User: The target is an alpha galactosidase C-terminal beta sandwich domain-containing protein from Paenibacillus antibioticophila.

Target sequence: MLVRVLADGDLAIGFFNLSDGQREISLQFWDLGLPYASGFSLSLKDCWTNEELGVYTERFAPTVPAHDCLVVRAKLVRR

Starting nanobody, numbered sequentially along the chain: QVQLVESGGGLVQAGGSLKVSCAASGRYVSDYYLAWFRQAPGKEREFVSGILLLNLTQYADSVKGRFTISRDNTKNTVSLQMDSLKPEDTAVYYCAAADMAGSFSRDAGGWDYWGQGTQVTVSS

Modelled complex:
């Protein structure tokens, strides 16, 4: 899993499954400096399809197919 | 809302160093994007340096390698250490804050809260 802070303050987050079976890959938002007490959630959009994935608090743990990836753009939002 | 007060400006010779500081009150600096802007006479405010998430820092090309932005969450301050100062660094330096639910911008128009500014003068 890779995280990059973009020039406008949004995050680009890549979830990469290199294994032969599907995997759940967990991101804990406290690792980004965004614990529950921060008052922030992340609004996520799939970078490939532009699908809005929703607003998540504290964690995001997508299931990624074998030999595939999910790349999302995260915007900080206040709860 | 956050209130910002700059301090530490003054007169310094070219090649010298100076540290400007910004004290925040009413809110924690950790809740905001933070930046320093500056404005020389007859010019627009220009971006100098900023702090994003994960302590990522940004610098204008003209100051990169000479200036260092830092944040002290305990003292609720943001500071700009300015080394190898040049006469073209002469300006009023402004501290700025923006809600992280917005976007980080290098344009002055993207910032919600401003201090009154502190004058930095670099003599030849």
């Amino acid at each position: 899993m890779l995280v990059r802070v973009l020039a406008d303050g949004d995050l680009a987050i890549g979830f990469f499954n290199l294994s032969d079976g599907q995997r759940e890959i967990s991101l804990q938002f406290w690792d980004l400096g965004l614990p529950y007490a921060s008052g922030f959630s992340l609004s996520l959009k799939d970078c490939w399809t532009n699908e809005e994935l929703g607003v998540y608090t504290e964690r995001f743990a997508p299931t990624v197919p074998a030999h595939d990836c999910l790349v999302v753009r995260a915007k900080l939002v206040r709860r | 809302q956050v209130q910002l007060v700059e301090s530490g400006g003054g007169l310094v010779q070219a090649g010298g160093s100076l540290k400007v500081s910004c004290a925040a009150s009413g809110r924690y600096v950790s809740d905001y994007y933070l930046a320093w802007f500056r404005q020389a006479p007859g010019k627009e405010r220009e971006f100098v340096s900023g702090i994003l998430l994960l302590n990522l820092t940004q610098y204008a090309d003209s100051v990169k390698g000479r200036f260092t932005i830092s944040r002290d969450n305990t003292k609720n301050t943001v500071s700009l250490q300015m080394d190898s100062l040049k006469p073209e660094d002469t300006a009023v330096y402004y501290c700025a804050a923006a809600d992280m639910a917005g976007s980080f911008s290098r344009d002055a128009g993207g910032w919600d809260y401003w201090g009154q500014g502190t004058q930095v003068t670099v003599s030849s």

Model: All structures and binding effects here come from computation, not measurement.

User: What do the binder substitutions L52G and L54G, both in CDR2, do?

Model: They are predicted to impair binding greatly. In the starting design, binder Leu52 and Leu54 lie against Val5 on a target strand, and Leu54 also reaches the target's helical Leu32. The variant has no reliable pose, plausibly because glycines remove this hydrophobic cover and loosen the loop. The start remains the running best.

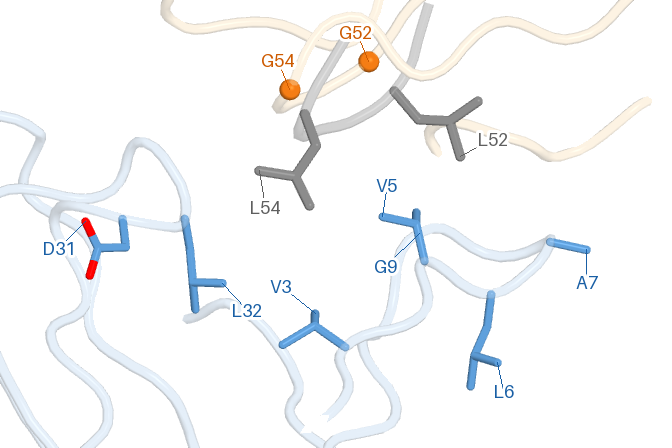
L52G and L54G overlaid on the earlier pose near target Val5 and Leu32, with old side chains gray, new ones orange and target residues blue. Throughout, dashed lines are the polar contacts of just the one model drawn; the text counts only contacts that most of the models share.

User: What about D31E in CDR1 with L52M in CDR2?

Model: This variant outperforms the start in silico and becomes the running best. Binder Asp31 only grazes target Phe40 and Arg78, whereas the longer Glu31 forms a salt bridge with Arg78. Binder Met52 keeps leucine's hydrophobic contact with target Val5. The gain comes despite binder Arg27 now sitting near the like-charged target Arg78, and either substitution could be responsible.

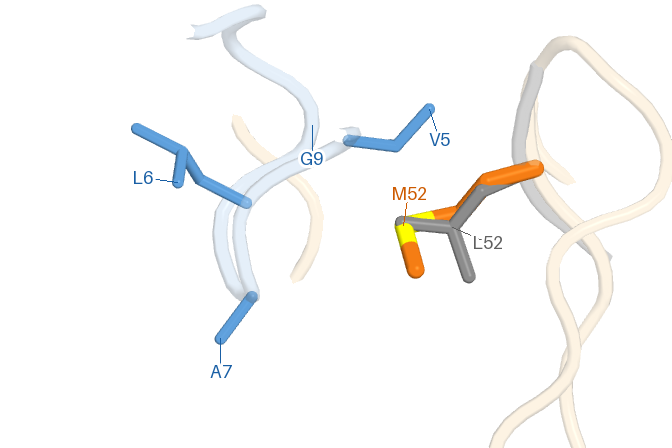
L52M beside target Val5, Leu6, Ala7 and Gly9.

User: And L56I in CDR2 with S103K in CDR3?

Model: The pair is predicted to improve binding, so both join Glu31 and Met52 in the running best. Binder Ile56 rests on target Val5, as leucine does. Binder Ser103 hardly reaches target Asp8 and Lys75, but Lys103 lies against Asp8 and forms salt bridges with it and Asp10, though it also approaches the target's positive Arg73. Binder Ala101 gains a backbone hydrogen bond to target Lys75. Lysine seems suited to this acidic patch, but its share of the gain is not isolated.

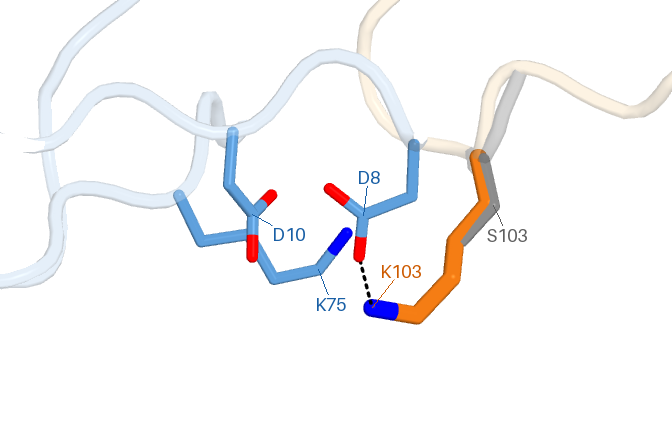
S103K with target Asp8, Asp10 and Lys75.

User: How does L54G fare with F104L in CDR3?

Model: It underperforms the running best by a wide margin in silico, and neither substitution is kept. Binder Leu54 covers target Leu32, while binder Phe104 leans on the target's loop residue Asp8, their backbones hydrogen bonded. The variant cannot be placed with confidence. Leucine could in principle keep that backbone bond, so lost side-chain packing at either site is a likelier explanation.

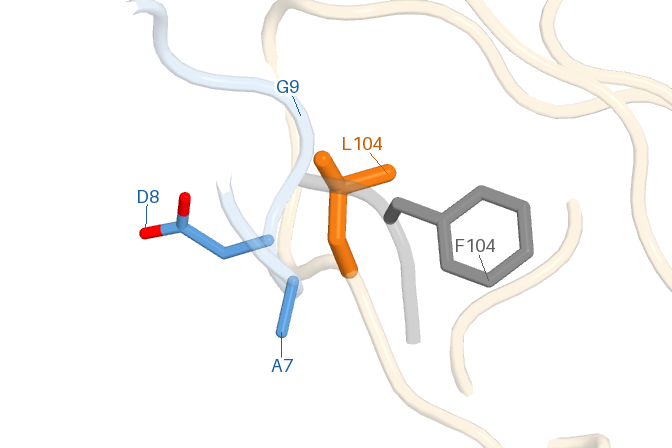
F104L overlaid on the earlier pose beside target Ala7, Asp8 and Gly9.

User: What happens with E31D and M52H?

Model: Binding is predicted to be severely impaired, and the running best stands. There, binder Glu31 pairs with target Arg78 and binder Met52 touches target Val5, but the variant has no dependable pose. Aspartate shortens the acid's reach, and histidine brings a polar ring to a hydrophobic contact. Since the start docks with Asp31, histidine is the stronger suspect, although it is not tested alone.

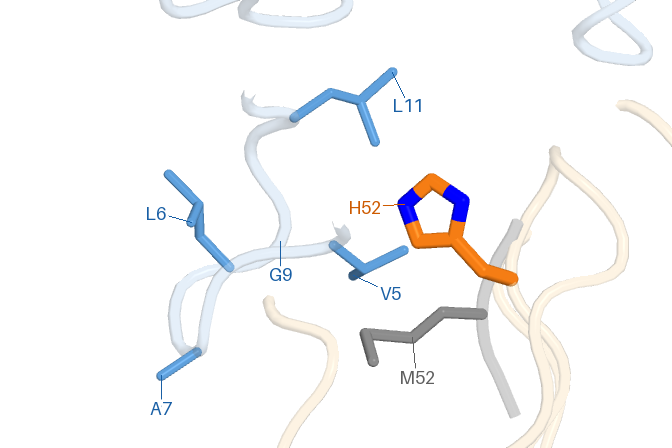
M52H near target Val5, Ala7, Gly9 and Leu11.

User: What about L53Q in CDR2 with A101D in CDR3?

Model: This variant underperforms heavily in silico and is dropped. Binder Leu53 nestles among target Leu11, Leu34 and Leu76. Gln53 keeps Leu11, touches target Val5 and hydrogen bonds to the backbone of target Gly9, but leaves the other leucines. Binder Asp101 retains alanine's backbone bond to target Lys75 and adds packing against Val77. The new contacts may not repay the loss of hydrophobic burial, and a charge beside valine may add to the cost.

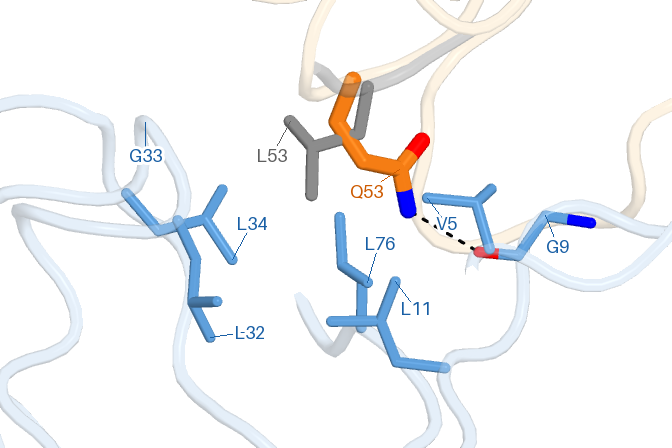
L53Q among target Val5, Gly9, Leu11, Leu34 and Leu76.

User: And E31D with M100W in CDR3?

Model: Together they are predicted to impair binding sharply, so neither is carried forward. Binder Met100 fits against Phe40 and Leu76 on the target's strands, and binder Glu31 reaches target Arg78. No convincing complex emerges for the variant. Tryptophan is hydrophobic too, but its rigid rings may not fit where flexible methionine does, and the shorter acid may give up the salt bridge.

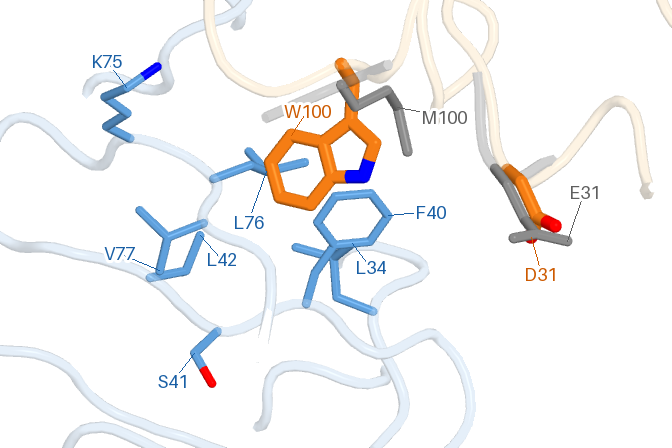
The M100W and E31D variant overlaid on the earlier pose, with target Leu34, Phe40 and Leu76.

User: How do L53W and M100I compare with the running best?

Model: They greatly underperform it in silico and are set aside. Binder Leu53 and Met100 meet at target Leu76, covering a hydrophobic surface that extends to Leu11, Leu34 and Phe40. The variant's placement is uncertain. Both replacements are nonpolar, which suggests a problem of shape: tryptophan adds bulk, while isoleucine is shorter than methionine and branches near the backbone.

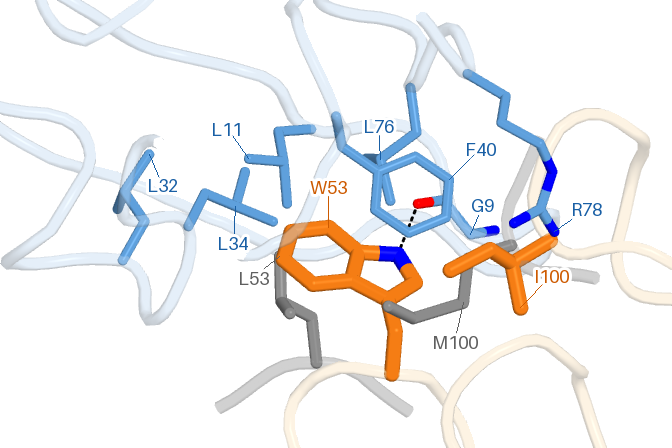
L53W and M100I with target Leu11, Leu34, Phe40 and Leu76.

User: What if L53W comes with D99W in CDR3?

Model: Predicted binding is again much impaired, leaving the running best unchanged. Binder Asp99 lies against target Arg78 and forms a salt bridge that tryptophan cannot make. The other tryptophan may crowd the target leucines around binder position 53. Without a trustworthy pose, both explanations remain inferences.

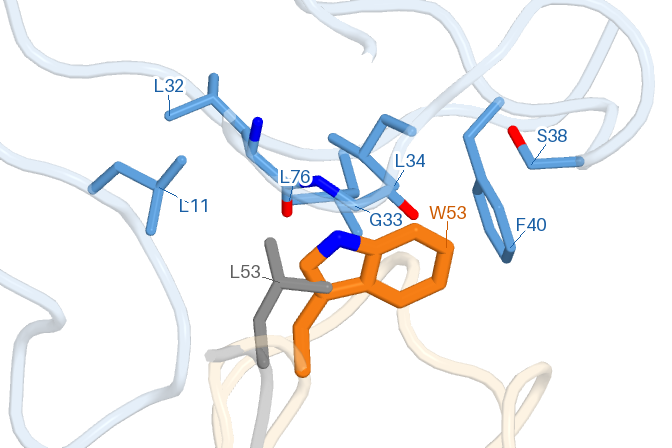
L53W overlaid on the earlier pose near target Leu11, Leu34 and Leu76.

User: What do A101T and K103S do?

Model: The variant performs about the same in silico, so the running best keeps Ala101 and Lys103. Binder Thr101 contacts target Phe40 and Val77 in place of alanine's backbone bond to Lys75. Binder Ser103 gives up the salt bridges to target Asp8 and Asp10, only brushing Asp8 and Lys75, and the bridge from binder Glu31 to target Arg78 also disappears. Threonine's packing may offset these losses, or those bridges may contribute little.

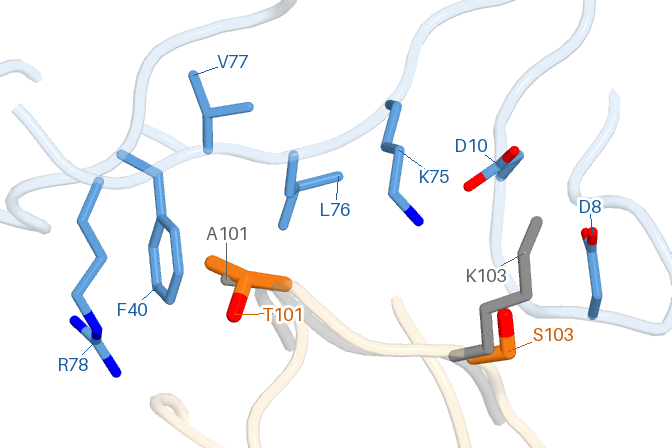
A101T and K103S with target Asp8, Asp10, Phe40, Lys75 and Val77.

User: And I56E with G102A in CDR3?

Model: These substitutions are predicted to impair binding strongly and are not kept. Binder Ile56 covers target Val5, while binder Gly102 just skims target Lys75. The variant finds no well-defined position. Glutamate would put a charge against a nonpolar side chain, and alanine might restrict a loop shape that glycine allows.

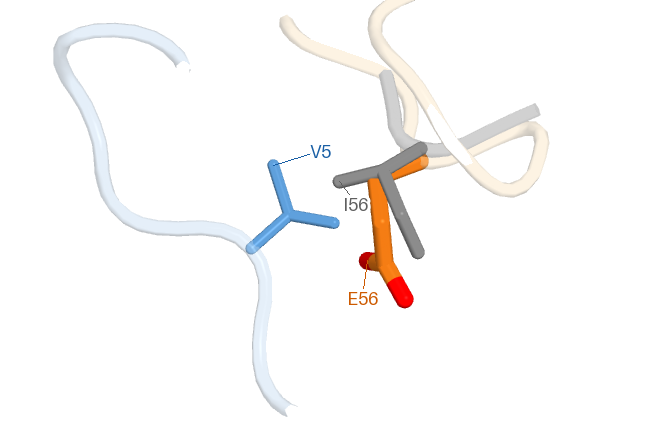
I56E beside target Val5.

User: How about L54F with G102D?

Model: In silico the variant underperforms badly, and the running best holds. No reliable pose shows what replaces the contact of binder Leu54 with target Leu32, or the light touch of binder Gly102 on target Lys75. Phenylalanine may be too large for its site. Aspartate might seem a good partner for the lysine, but it also takes away glycine's small size and backbone freedom.

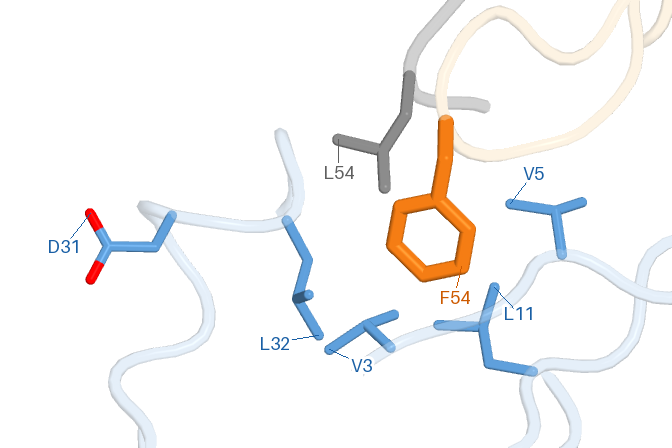
L54F overlaid on the earlier pose near target Val3, Val5, Leu11 and Leu32.

User: What comes of Y33E in CDR1 with D99S?

Model: A large impairment of binding is predicted, and both are discarded. Binder Tyr33 lies over target Gly9 and hydrogen bonds to its backbone, while binder Asp99 pairs with target Arg78. The variant does not dock convincingly. Glutamate lacks a flat ring to lay over glycine and may be repelled by target Asp8 and Asp10, and serine has no charge to offer the arginine.

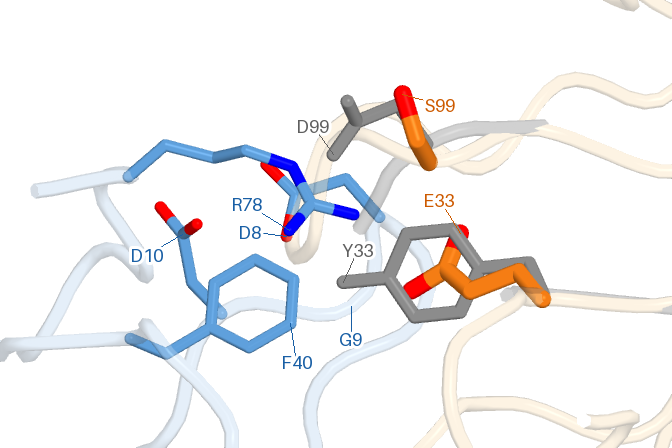
Y33E and D99S overlaid on the earlier pose with target Asp8, Gly9, Asp10 and Arg78.

User: And M100I with F104K?

Model: This pair substantially underperforms in silico, so the running best stays. Binder Met100 contacts target Phe40 and Leu76, and binder Phe104 sits against target Asp8, but the variant's contacts cannot be assigned with confidence. Lysine could in principle pair with Asp8, yet any such attraction seems insufficient to cover the loss of the aromatic ring together with methionine's reach.

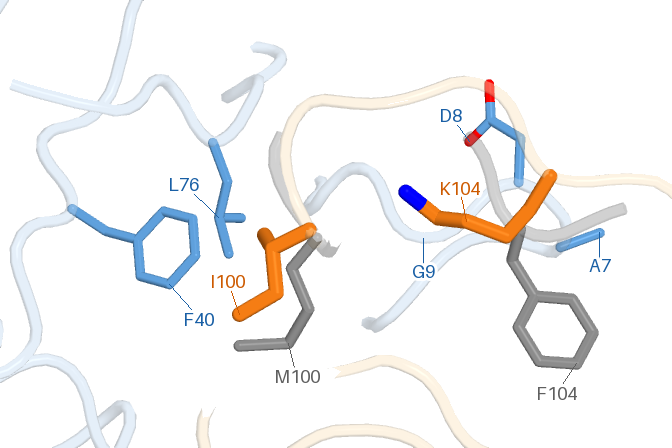
M100I and F104K overlaid on the earlier pose with target Asp8, Phe40 and Leu76.

User: What about Y33V with L54F?

Model: They are predicted to impair binding severely, and neither is retained. Valine cannot reproduce the hydrogen bond from binder Tyr33 to target Gly9 and offers less surface for packing. Phenylalanine changes the shape that binder Leu54 presents to target Leu32. No credible pose results, and either change could be the cause.

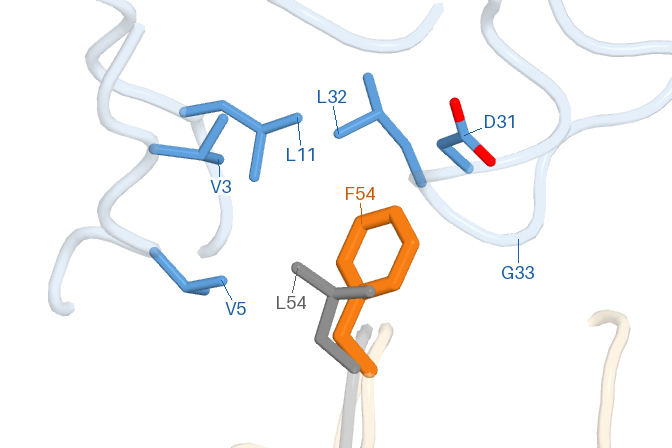
L54F overlaid on the earlier pose beside target Val5, Leu11, Leu32 and Gly33.

User: How do D99N and G102Y fare?

Model: The variant underperforms by a long way in silico and is left behind. Asparagine has nearly the shape of binder Asp99 but lacks the charge for its salt bridge to target Arg78. Tyrosine adds a large ring where binder Gly102 passes close to target Lys75. With the pose unresolved, lost attraction and crowding are both plausible.

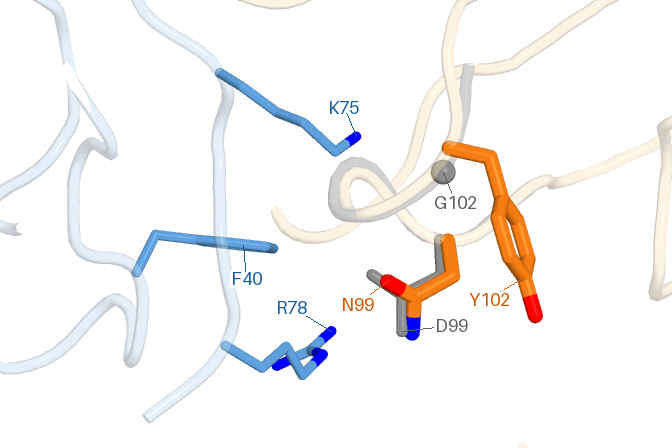
D99N and G102Y overlaid on the earlier pose with target Phe40, Lys75 and Arg78.

User: What happens with L53Y and Q58I, both in CDR2?

Model: Binding is predicted to be greatly impaired, so the running best is unchanged. Binder Tyr53 keeps leucine's contacts with target Leu11 and Leu76 but loses Leu34, instead touching Val5 and Gly9 and hydrogen bonding to the Gly9 backbone. Binder Met52 shifts from target Val5 to Ala7 and Gly9. Binder Gln58 hydrogen bonds to the backbone of target Ala7, whereas Ile58 makes no consistent contact. The rearranged packing, the lost bond or both may explain the result.

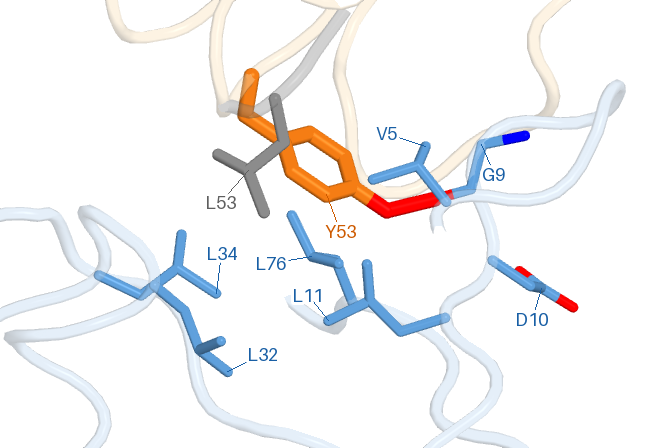
L53Y among target Val5, Gly9, Leu11, Leu34 and Leu76.

User: And A101V with R106Y, both in CDR3?

Model: This variant underperforms sharply in silico and is not adopted. Binder Ala101 bonds to target Lys75 through its backbone, and binder Arg106 has no lasting target contact, yet the variant has no dependable pose. The contacts do not explain this, especially as threonine, similar in size to valine, is accommodated at position 101.

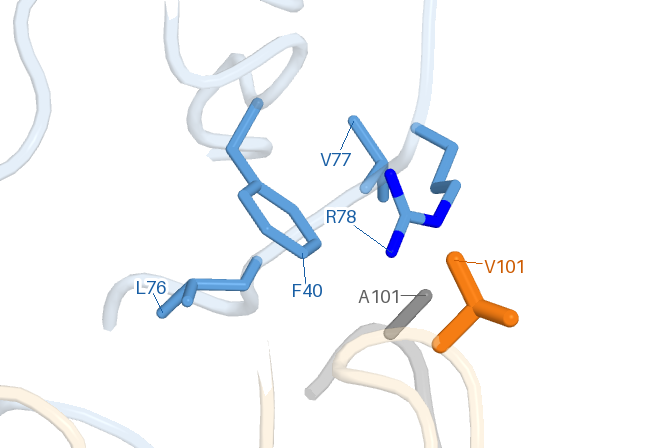
A101V overlaid on the earlier pose near target Phe40, Leu76, Val77 and Arg78.

User: Which design is best overall?

Model: The variant carrying D31E, L52M, L56I and S103K, which far outperforms the start in silico. Its interface is predicted with moderate confidence.

Final sequence: QVQLVESGGGLVQAGGSLKVSCAASGRYVSEYYLAWFRQAPGKEREFVSGIMLLNITQYADSVKGRFTISRDNTKNTVSLQMDSLKPEDTAVYYCAAADMAGKFSRDAGGWDYWGQGTQVTVSS

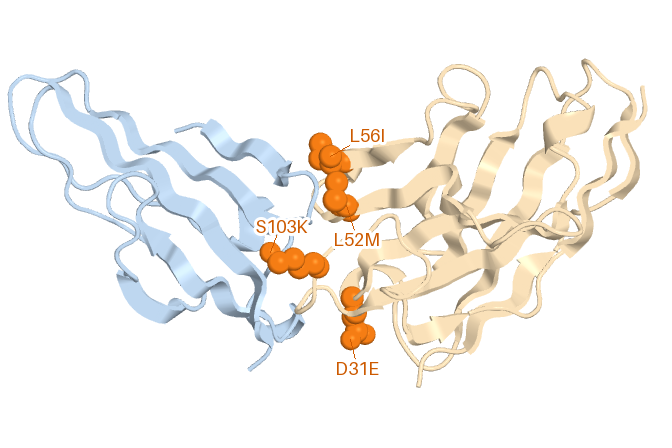
The whole final complex, with the target pale blue, the binder pale orange and side chains that differ from the start as orange spheres.

User: What does this target want from a binder?

Model: The predictions favor medium-sized hydrophobic side chains over its nonpolar surface. Binder Leu53 meets target Leu11, Leu34 and Leu76, binder Met100 meets target Phe40 and Leu76, and binder Leu54 covers target Leu32. Binder Met52 and Ile56 cover target Val5, which leucine also reaches from either position.

Around that core, they favor binder Tyr33, Gln58 and Phe104 along the target's Ala7 to Gly9 stretch, an acid at binder position 99 facing target Arg78, and glycine at binder position 102. Binder Glu31 and Lys103 add complementary charges, though a variant with Thr101 does about as well without their salt bridges.

The predictions disfavor glycine, polar or charged residues and bulky aromatics in the hydrophobic core, as well as losing the rings at binder positions 33 and 104 or the charge at 99. Because the substitutions all come in pairs, each preference for a single position is an inference.